# Designing a minibinder against a Sphingobacterium acyl-ACP thioesterase

This site on the acyl-ACP thioesterase mixes arginines and lysines with greasy side chains and exposed backbone. Covering it displaces water, so a binder must balance the cost of burying polar groups against the new contacts it makes. All structures and binding effects here are computed, and none is measured.

Target sequence: MQTEIYSKTVTLNFTQCYSNGRLKYSELNNLLQLTASEHAEALGFGYREMAANKQSWVLSRMRMEIDRLPKFLDEVTVKTWVQDFLGNRSIRNFEVYRDDKKVIGVCSFWAVFSTALRRSENLAIKIDPAIVLPERSATRESFKRIEQETEYTETSQYVPKLSDLDIVNHVNNVKYTDWCFDLLPADLVLKKPFHTIDINYLKELKLAELVDIHSRVDDNAARFAIARGGKTIFLMQANF

Starting binder, 76 residues: GRANFTKKQKFYLEYLLNNKDDLENQLDDLEEELEELKASGGGGAEEKMAAIRAQQKEVRAELAEVEFQIAELDAQ

The two are predicted to dock like this:
Amino acid sequence: MQTEIYSKTVTLNFTQCYSNGRLKYSELNNLLQLTASEHAEALGFGYREMAANKQSWVLSRMRMEIDRLPKFLDEVTVKTWVQDFLGNRSIRNFEVYRDDKKVIGVCSFWAVFSTALRRSENLAIKIDPAIVLPERSATRESFKRIEQETEYTETSQYVPKLSDLDIVNHVNNVKYTDWCFDLLPADLVLKKPFHTIDINYLKELKLAELVDIHSRVDDNAARFAIARGGKTIFLMQANF
Amino acid sequence: GRANFTKKQKFYLEYLLNNKDDLENQLDDLEEELEELKASGGGGAEEKMAAIRAQQKEVRAELAEVEFQIAELDAQ
Repeated sequence: MQTEIYSKTVTLNFTQCYSNGRLKYSELNNLLQLTASEHAEALGFGYREMAANKQSWVLSRMRMEIDRLPKFLDEVTVKTWVQDFLGNRSIRNFEVYRDDKKVIGVCSFWAVFSTALRRSENLAIKIDPAIVLPERSATRESFKRIEQETEYTETSQYVPKLSDLDIVNHVNNVKYTDWCFDLLPADLVLKKPFHTIDINYLKELKLAELVDIHSRVDDNAARFAIARGGKTIFLMQANF
Repeated sequence: GRANFTKKQKFYLEYLLNNKDDLENQLDDLEEELEELKASGGGGAEEKMAAIRAQQKEVRAELAEVEFQIAELDAQ
């Protein structure tokens, strides 16, 4: 029995899917983060244990490599494991299976954040090294640091609403993906499958903090930045 | 060069770059907080500003260490 790899099987429901029946990219991210939370809780570094040490996990980067986006009513299995702990960061991987075939691989960076100091710090909890799988990677390539673009072709403004907030009273980070893809023609998102998505989370966002959402679409990529008062809080690149 | 990095070196580089970005963002936030205190001038502002400057010094030291580690990795 492998305790290092956590596995959860779910059936995709209608609230999670686009009008073409495919899983929303933001709902994929949500499913992955929920699965990570369950695994971390089972291993003793979930929300409550971290909070007891005045720490929290903050998602810093995510890379998705998508061979096939699953559909409404598909039964999918999410597998997740910790690849490494690097002091103030954890590397967590995910695989998504449909019919016993891997269709999505994801790697993510999670920062250890001091709630007292309002900055990154080393993890206080001692980790059993047996739970770490350093040789197993869910993605073919490493994370991508996204350079800040200065020439975008579209800009929209958004003011975060009540329904955007999570239980810690900040904007739920999966929402940024929806705001960005809403700048695209719907047919682009629905008919041109994104093969890779790289996300860099830089700053938190609160209720009523006006943002500019920028996009640029090239032949093979869509690039996004979300900024509050000229300061970038989120970067995303989706390749097709 | 970086193009010849192993997969492990590429992951470690991205770890260092992610830390660097985080530290630079912290300095930006601290500078904004400092400027807001200067503009408001409320009671206890001098003590709060001194605390912010101490935090900036710590973050700059950490940033210098991360930049050194990136340079070491690049020299391999």

Each round mutates the current lead, initially this starting binder. Mutated positions belong to the binder and lie in its first helix unless noted.

## Round 1: L17F/D21R

Leu17 rests on target Arg145, and Asp21 forms salt bridges with target Arg61 and Arg145. What happens to binding in this variant?

Prediction: It likely drops sharply, and no reliable pose emerges. Arg21 would face two like charges, a plausible cause, though Phe17 may contribute.

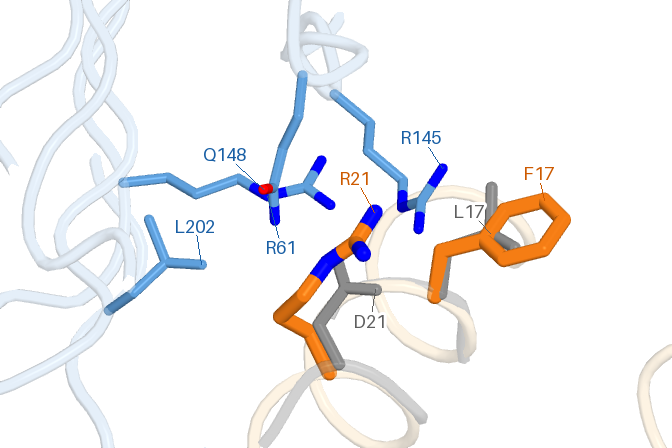
L17F/D21R is overlaid on the earlier pose near target Arg61 and Arg145, with old side chains gray, new ones orange and target residues blue. The close-ups each come from a single predicted structure, whose polar contacts are dashed; only those that persist from model to model count as bonds in the text.

## Round 2: F11W/E32P

Phe11 lies against target Ser142 and Phe143, while Glu32 grazes target Lys231. Do these mutations affect binding at all?

Prediction: Yes, they likely weaken it. The placement becomes uncertain. Proline may disrupt the helix, or tryptophan may be too bulky.

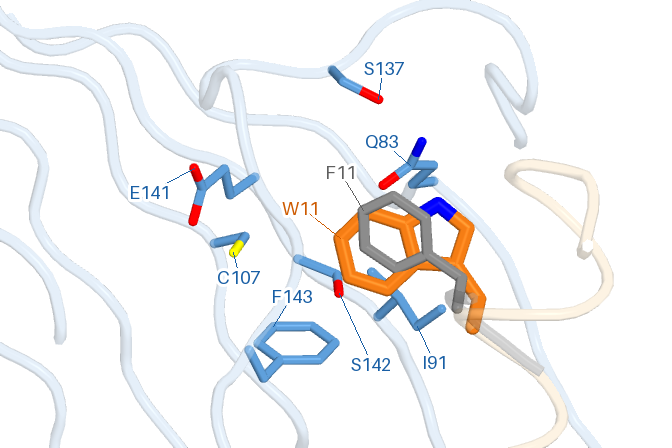
F11W is shown with target Ile91, Ser142 and Phe143.

## Round 3: Y15I/N25F

Tyr15 contacts target Leu86, Arg89 and Phe109 and hydrogen-bonds to Leu86's backbone. Asn25 has a backbone hydrogen bond with target Lys203. Where does the variant land relative to the current lead?

Prediction: Below it. Ile15 no longer reaches Phe109, Phe25 rests on target Leu202, Lys203 and Lys231, and both hydrogen bonds vanish. The added packing apparently cannot compensate.

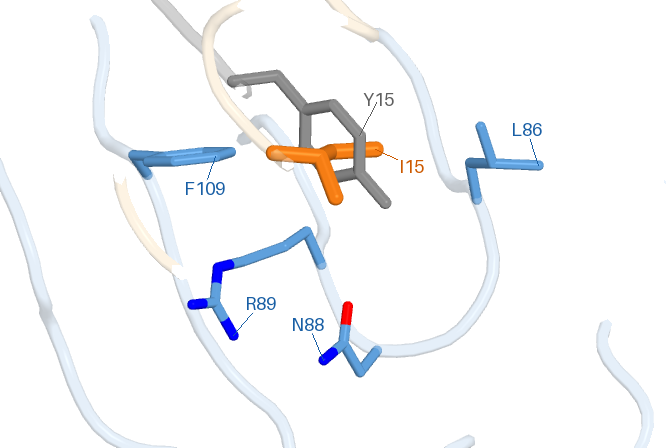
Y15I is shown with target Leu86, Arg89 and Phe109.

## Round 4: N18Q/D22E

Asn18 hydrogen-bonds to target Ser60 and Arg89, and Asp22 pairs with target Arg89 and Ser120. How does binding respond?

Prediction: It likely falls steeply, with no dependable pose. Each side chain keeps its chemistry but gains a carbon, suggesting that length matters at one or both positions.

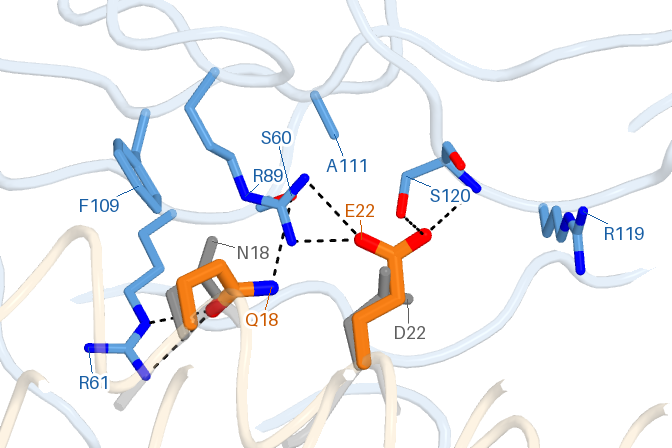
N18Q/D22E is shown with target Ser60, Arg61, Arg89 and Ser120.

## Round 5: E14Q/Y15V

Glu14 forms a salt bridge with target Arg61, and Tyr15 hydrogen-bonds to target Leu86's backbone. Does this pair change binding?

Prediction: Yes, it likely weakens it. Gln14 offers Arg61 only a neutral hydrogen bond, and Val15 keeps the packing but has no hydroxyl. Either loss could be responsible.

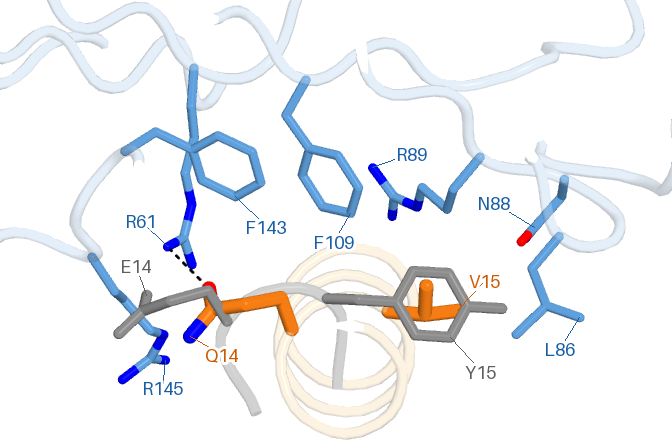
E14Q/Y15V is shown with target Arg61, Leu86 and Phe109.

## Round 6: E14I/D21W

Glu14 and Asp21 both pair with target Arg61, and Asp21 also with target Arg145. Where does this variant stand against the current lead?

Prediction: Far below it, without a trustworthy pose. Replacing both acids with hydrophobic groups probably leaves these arginines poorly compensated.

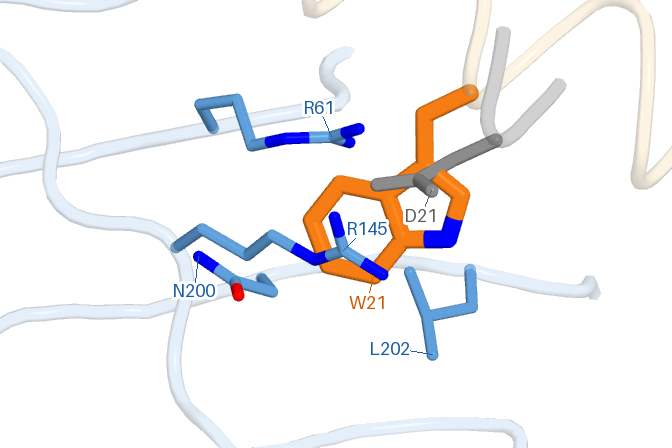
D21W is shown with target Arg61 and Arg145.

## Round 7: K10P/E32N

Lys10 only brushes target Ser142, as Glu32 does target Lys231. What becomes of binding?

Prediction: It likely goes down sharply, and the model finds no convincing placement. Such faint contacts explain little, but proline lacks a backbone NH and may distort the helix.

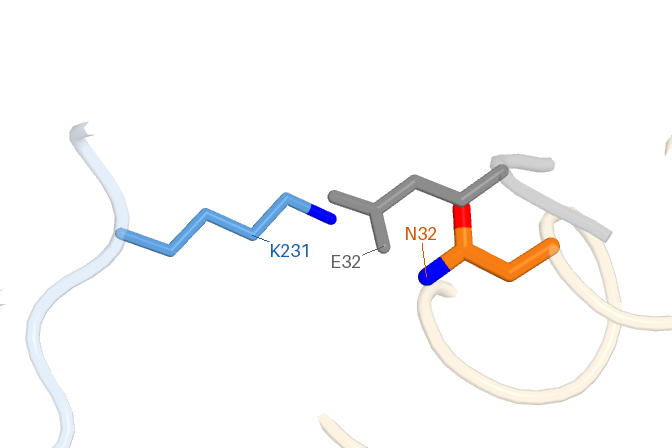
E32N is shown with target Lys231.

## Round 8: Q26F/L30Y

Gln26 leans on target Arg119, while Leu30 has no stable partner. Do these mutations do anything to binding?

Prediction: Yes, they likely strengthen it, and the variant becomes the current lead. Phe26 packs against target Phe113, Arg119 and Ser120. Tyr30 contacts Arg119 and hydrogen-bonds to target Leu117's backbone. The rings plausibly cover underused surface, although the pose also shifts, breaking binder Glu14's salt bridge.

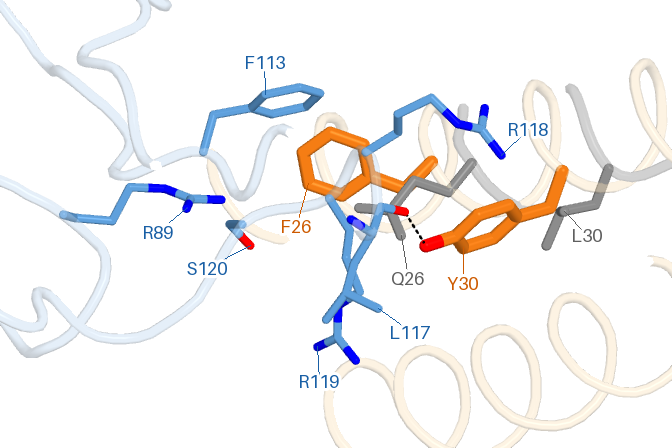
Q26F/L30Y is shown with target Phe113, Leu117, Arg119 and Ser120.

## Round 9: D22H/F26W

Asp22 now engages target Ser60, Arg61 and Arg89, while Phe26 sits against target Phe113, Arg119 and Ser120. How does the variant compare with the current lead?

Prediction: It lands far below, with no reliable pose. Both replacements are larger, so crowding is a possible cause.

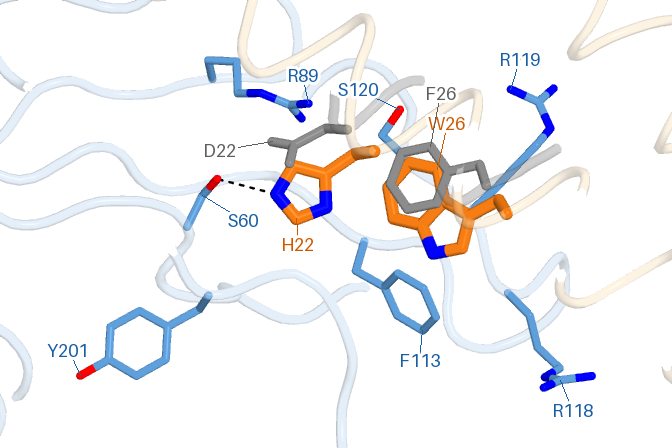
D22H/F26W is shown with target Ser60, Arg89, Phe113 and Arg119.

## Round 10: D22A/K57A

Asp22 has salt bridges with target Arg61 and Arg89. Lys57, in the second helix, makes no lasting target contact. What happens to binding?

Prediction: It likely goes up, and both mutations carry forward. Ala22 only grazes Arg89 and Ala57 has no steady partner, but binder Glu14 regains its bridge to Arg61 and binder Tyr15 its bond to target Leu86. A small, helix-friendly residue at 22 may let the binder settle better, though Ala57 could also help.

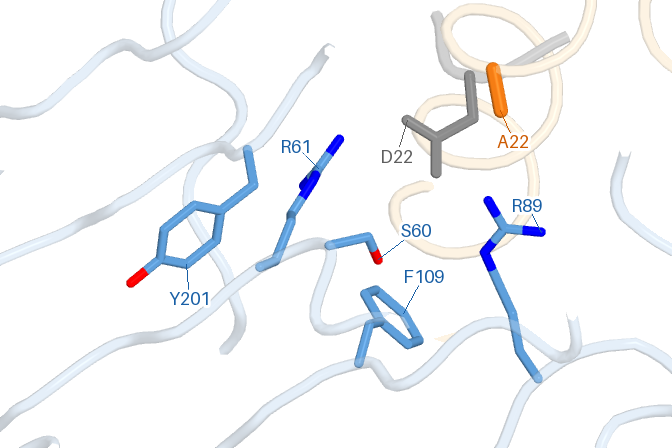
D22A is shown with target Ser60, Arg61 and Arg89.

## Round 11: K8V/F11M

Lys8 has no consistent partner, and Phe11 now rests on target Ile91. Is binding affected?

Prediction: Yes, it likely weakens greatly. Val8 gains no partner, and Met11 merely skims target Gln83, Asp84 and Ile91. Lost ring packing may matter, as may valine's poor fit in helices.

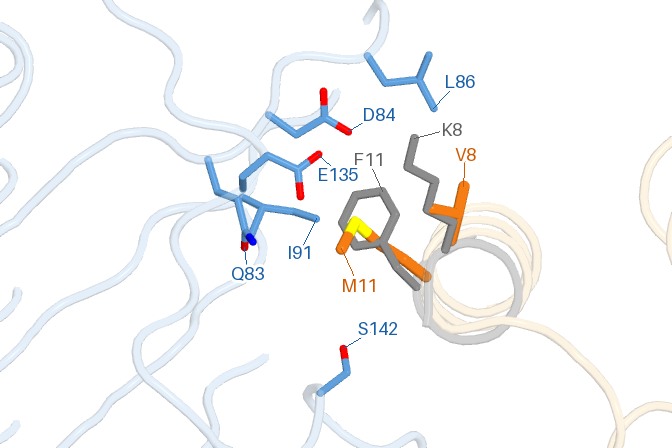
K8V/F11M is shown with target Gln83, Asp84 and Ile91.

## Round 12: N25R/E32K

Asn25 hydrogen-bonds to target Leu202's backbone and touches target Lys203, while Glu32 now pairs with target Lys231. Where does this variant land?

Prediction: Far below the current lead, with its placement unresolved. The new positive charges probably repel those lysines.

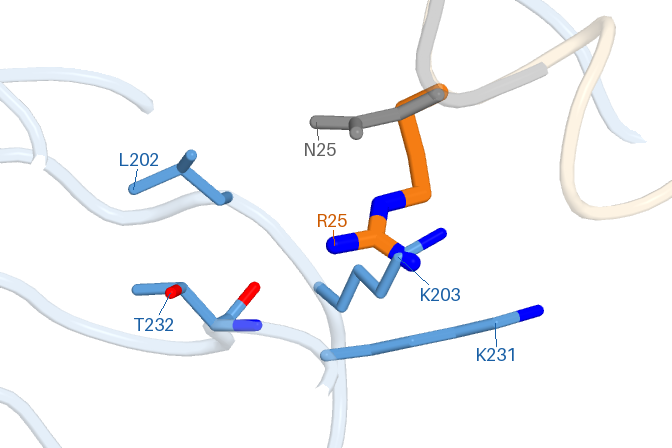
N25R is overlaid on the earlier pose near target Leu202, Lys203 and Lys231.

## Round 13: N18D/L23D

Asn18 hydrogen-bonds to target Ser60 and Arg89 and lies against target Arg61 and Phe109. Leu23 makes no steady target contact. What does binding do?

Prediction: It likely rises, giving a new current lead. Asp18 keeps the Ser60 bond and forms salt bridges with both arginines, plausibly because it adds charge without adding length. Asp23 finds no partner but could contribute through overall charge.

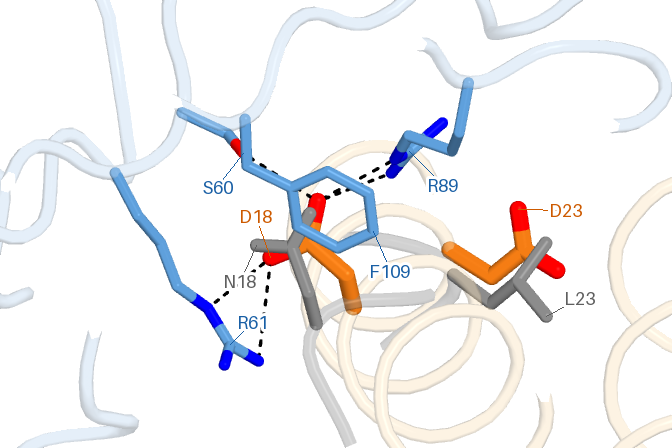
N18D/L23D is shown with target Ser60, Arg61, Arg89 and Phe109.

## Round 14: N19Y/D28E

Asn19 hydrogen-bonds to target Asn88, and Asp28 pairs with target Lys231. Do these mutations make any difference to binding?

Prediction: Not really, they look neutral, so the current lead stays. Tyr19 trades the hydrogen bond for packing on Asn88, while Glu28 reaches both target Lys203 and Lys231. Gains and losses may cancel.

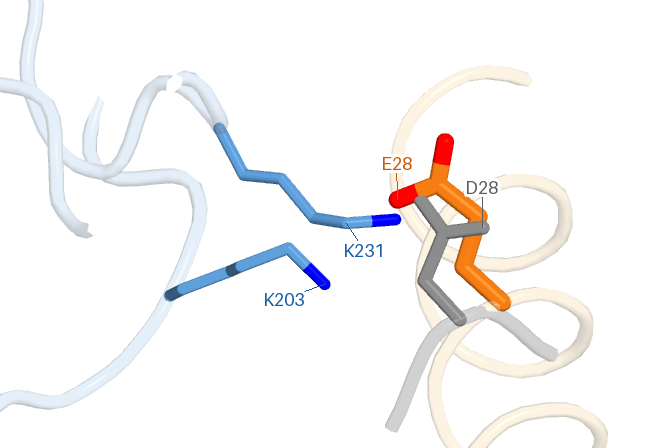
D28E is shown with target Lys203 and Lys231.

## Round 15: K7S/E14F

Lys7 bonds to target Pro134's backbone and pairs with target Glu135. Glu14 pairs with target Arg61 and touches target Phe143. Where does the variant fall relative to the current lead?

Prediction: Below it. Ser7 loses both partners, while Phe14 packs against target Arg61, Phe109, Phe143 and Arg145. That packing apparently cannot replace the lost charge pairs.

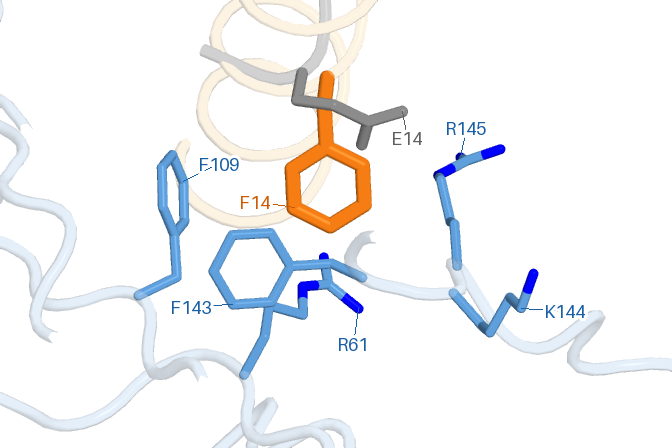
E14F is shown with target Arg61, Phe109, Phe143 and Arg145.

## Round 16: D18Q/N19E

Asp18 bridges target Arg61 and Arg89, and Asn19 hydrogen-bonds to target Asn88. What happens to binding here?

Prediction: It likely drops steeply. Gln18 hydrogen-bonds to target Ser60 and Arg61 but forms no salt bridges, and Glu19 scarcely reaches Asn88. As in round 4, glutamine may be too long for position 18, though neither round tests it alone.

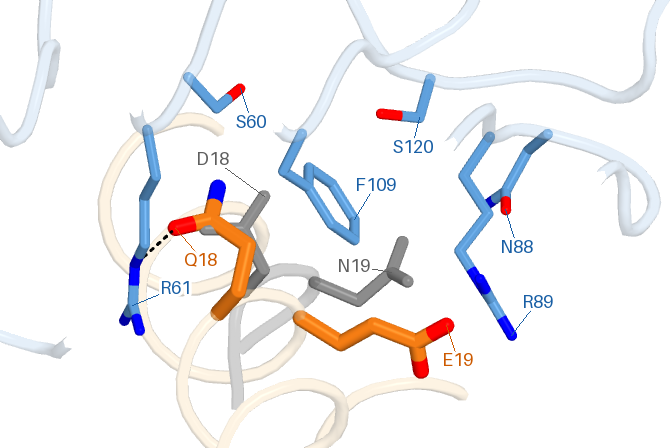
D18Q/N19E is shown with target Ser60, Arg61, Asn88 and Arg89.

## Round 17: E14R/Y15E

Glu14 pairs with target Arg61, while Tyr15 lies across target Leu86, Asn88 and Arg89. Does this pair alter binding?

Prediction: Yes, it likely weakens it severely, leaving no credible pose. Arg14 probably repels Arg61, and Glu15 would put a charge beside greasy Leu86.

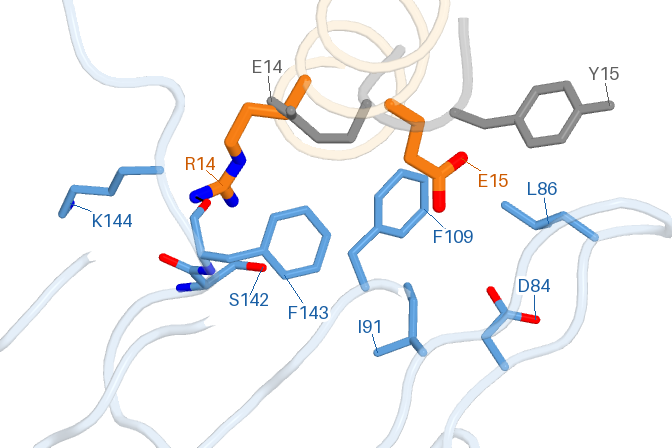
E14R/Y15E is shown with target Leu86, Phe109 and Phe143.

## The final design

The best design comes from round 13 and carries N18D/D22A/L23D/Q26F/L30Y/K57A. It is predicted to bind far better than the starting binder, with a confidently modelled interface.

Final sequence: GRANFTKKQKFYLEYLLDNKDADENFLDDYEEELEELKASGGGGAEEKMAAIRAQQAEVRAELAEVEFQIAELDAQ

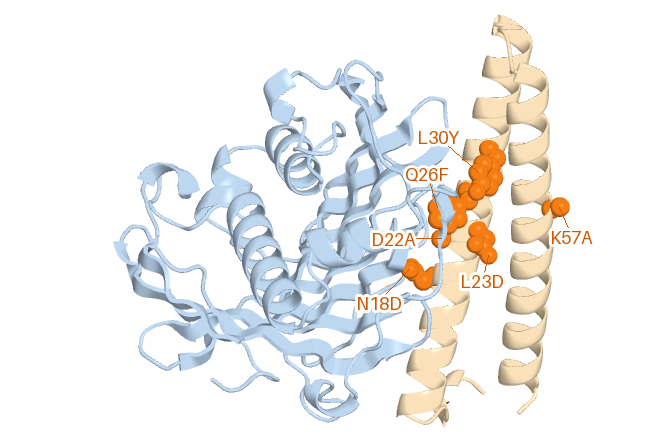
The final complex shows the target in pale blue, the binder in pale orange and side chains that differ from the start as orange spheres.

## What this target wants

The predictions favor a helix that presents acids to the target's positive charges. Binder Asp18 sits between target Arg61 and Arg89, flanked by Glu14 pairing with Arg61 and Asp21 with target Arg145. Further along, binder Asp28, Asp29, Glu32 and Glu33 meet target Lys231, Lys203, Arg228 and Arg118, respectively. From the second helix, Glu58 and Glu62 reach target Arg119.

They also favor aromatic rings on either side of the central acids: binder Phe11 and Tyr15 around target Leu86, and binder Phe26 and Tyr30 along target Phe113 and Leu117 through Ser120. Alanine suffices at binder position 22, Asn25 supplies hydrogen bonds, and Lys7 matches target Glu135.

The models disfavor variants with positive charge at binder positions 14, 21, 25 or 32, proline in the first helix, longer side chains at 18 or 22, or replacement of the rings at 11, 15 or 26. Because every round changes two residues, these preferences for individual positions remain inferences.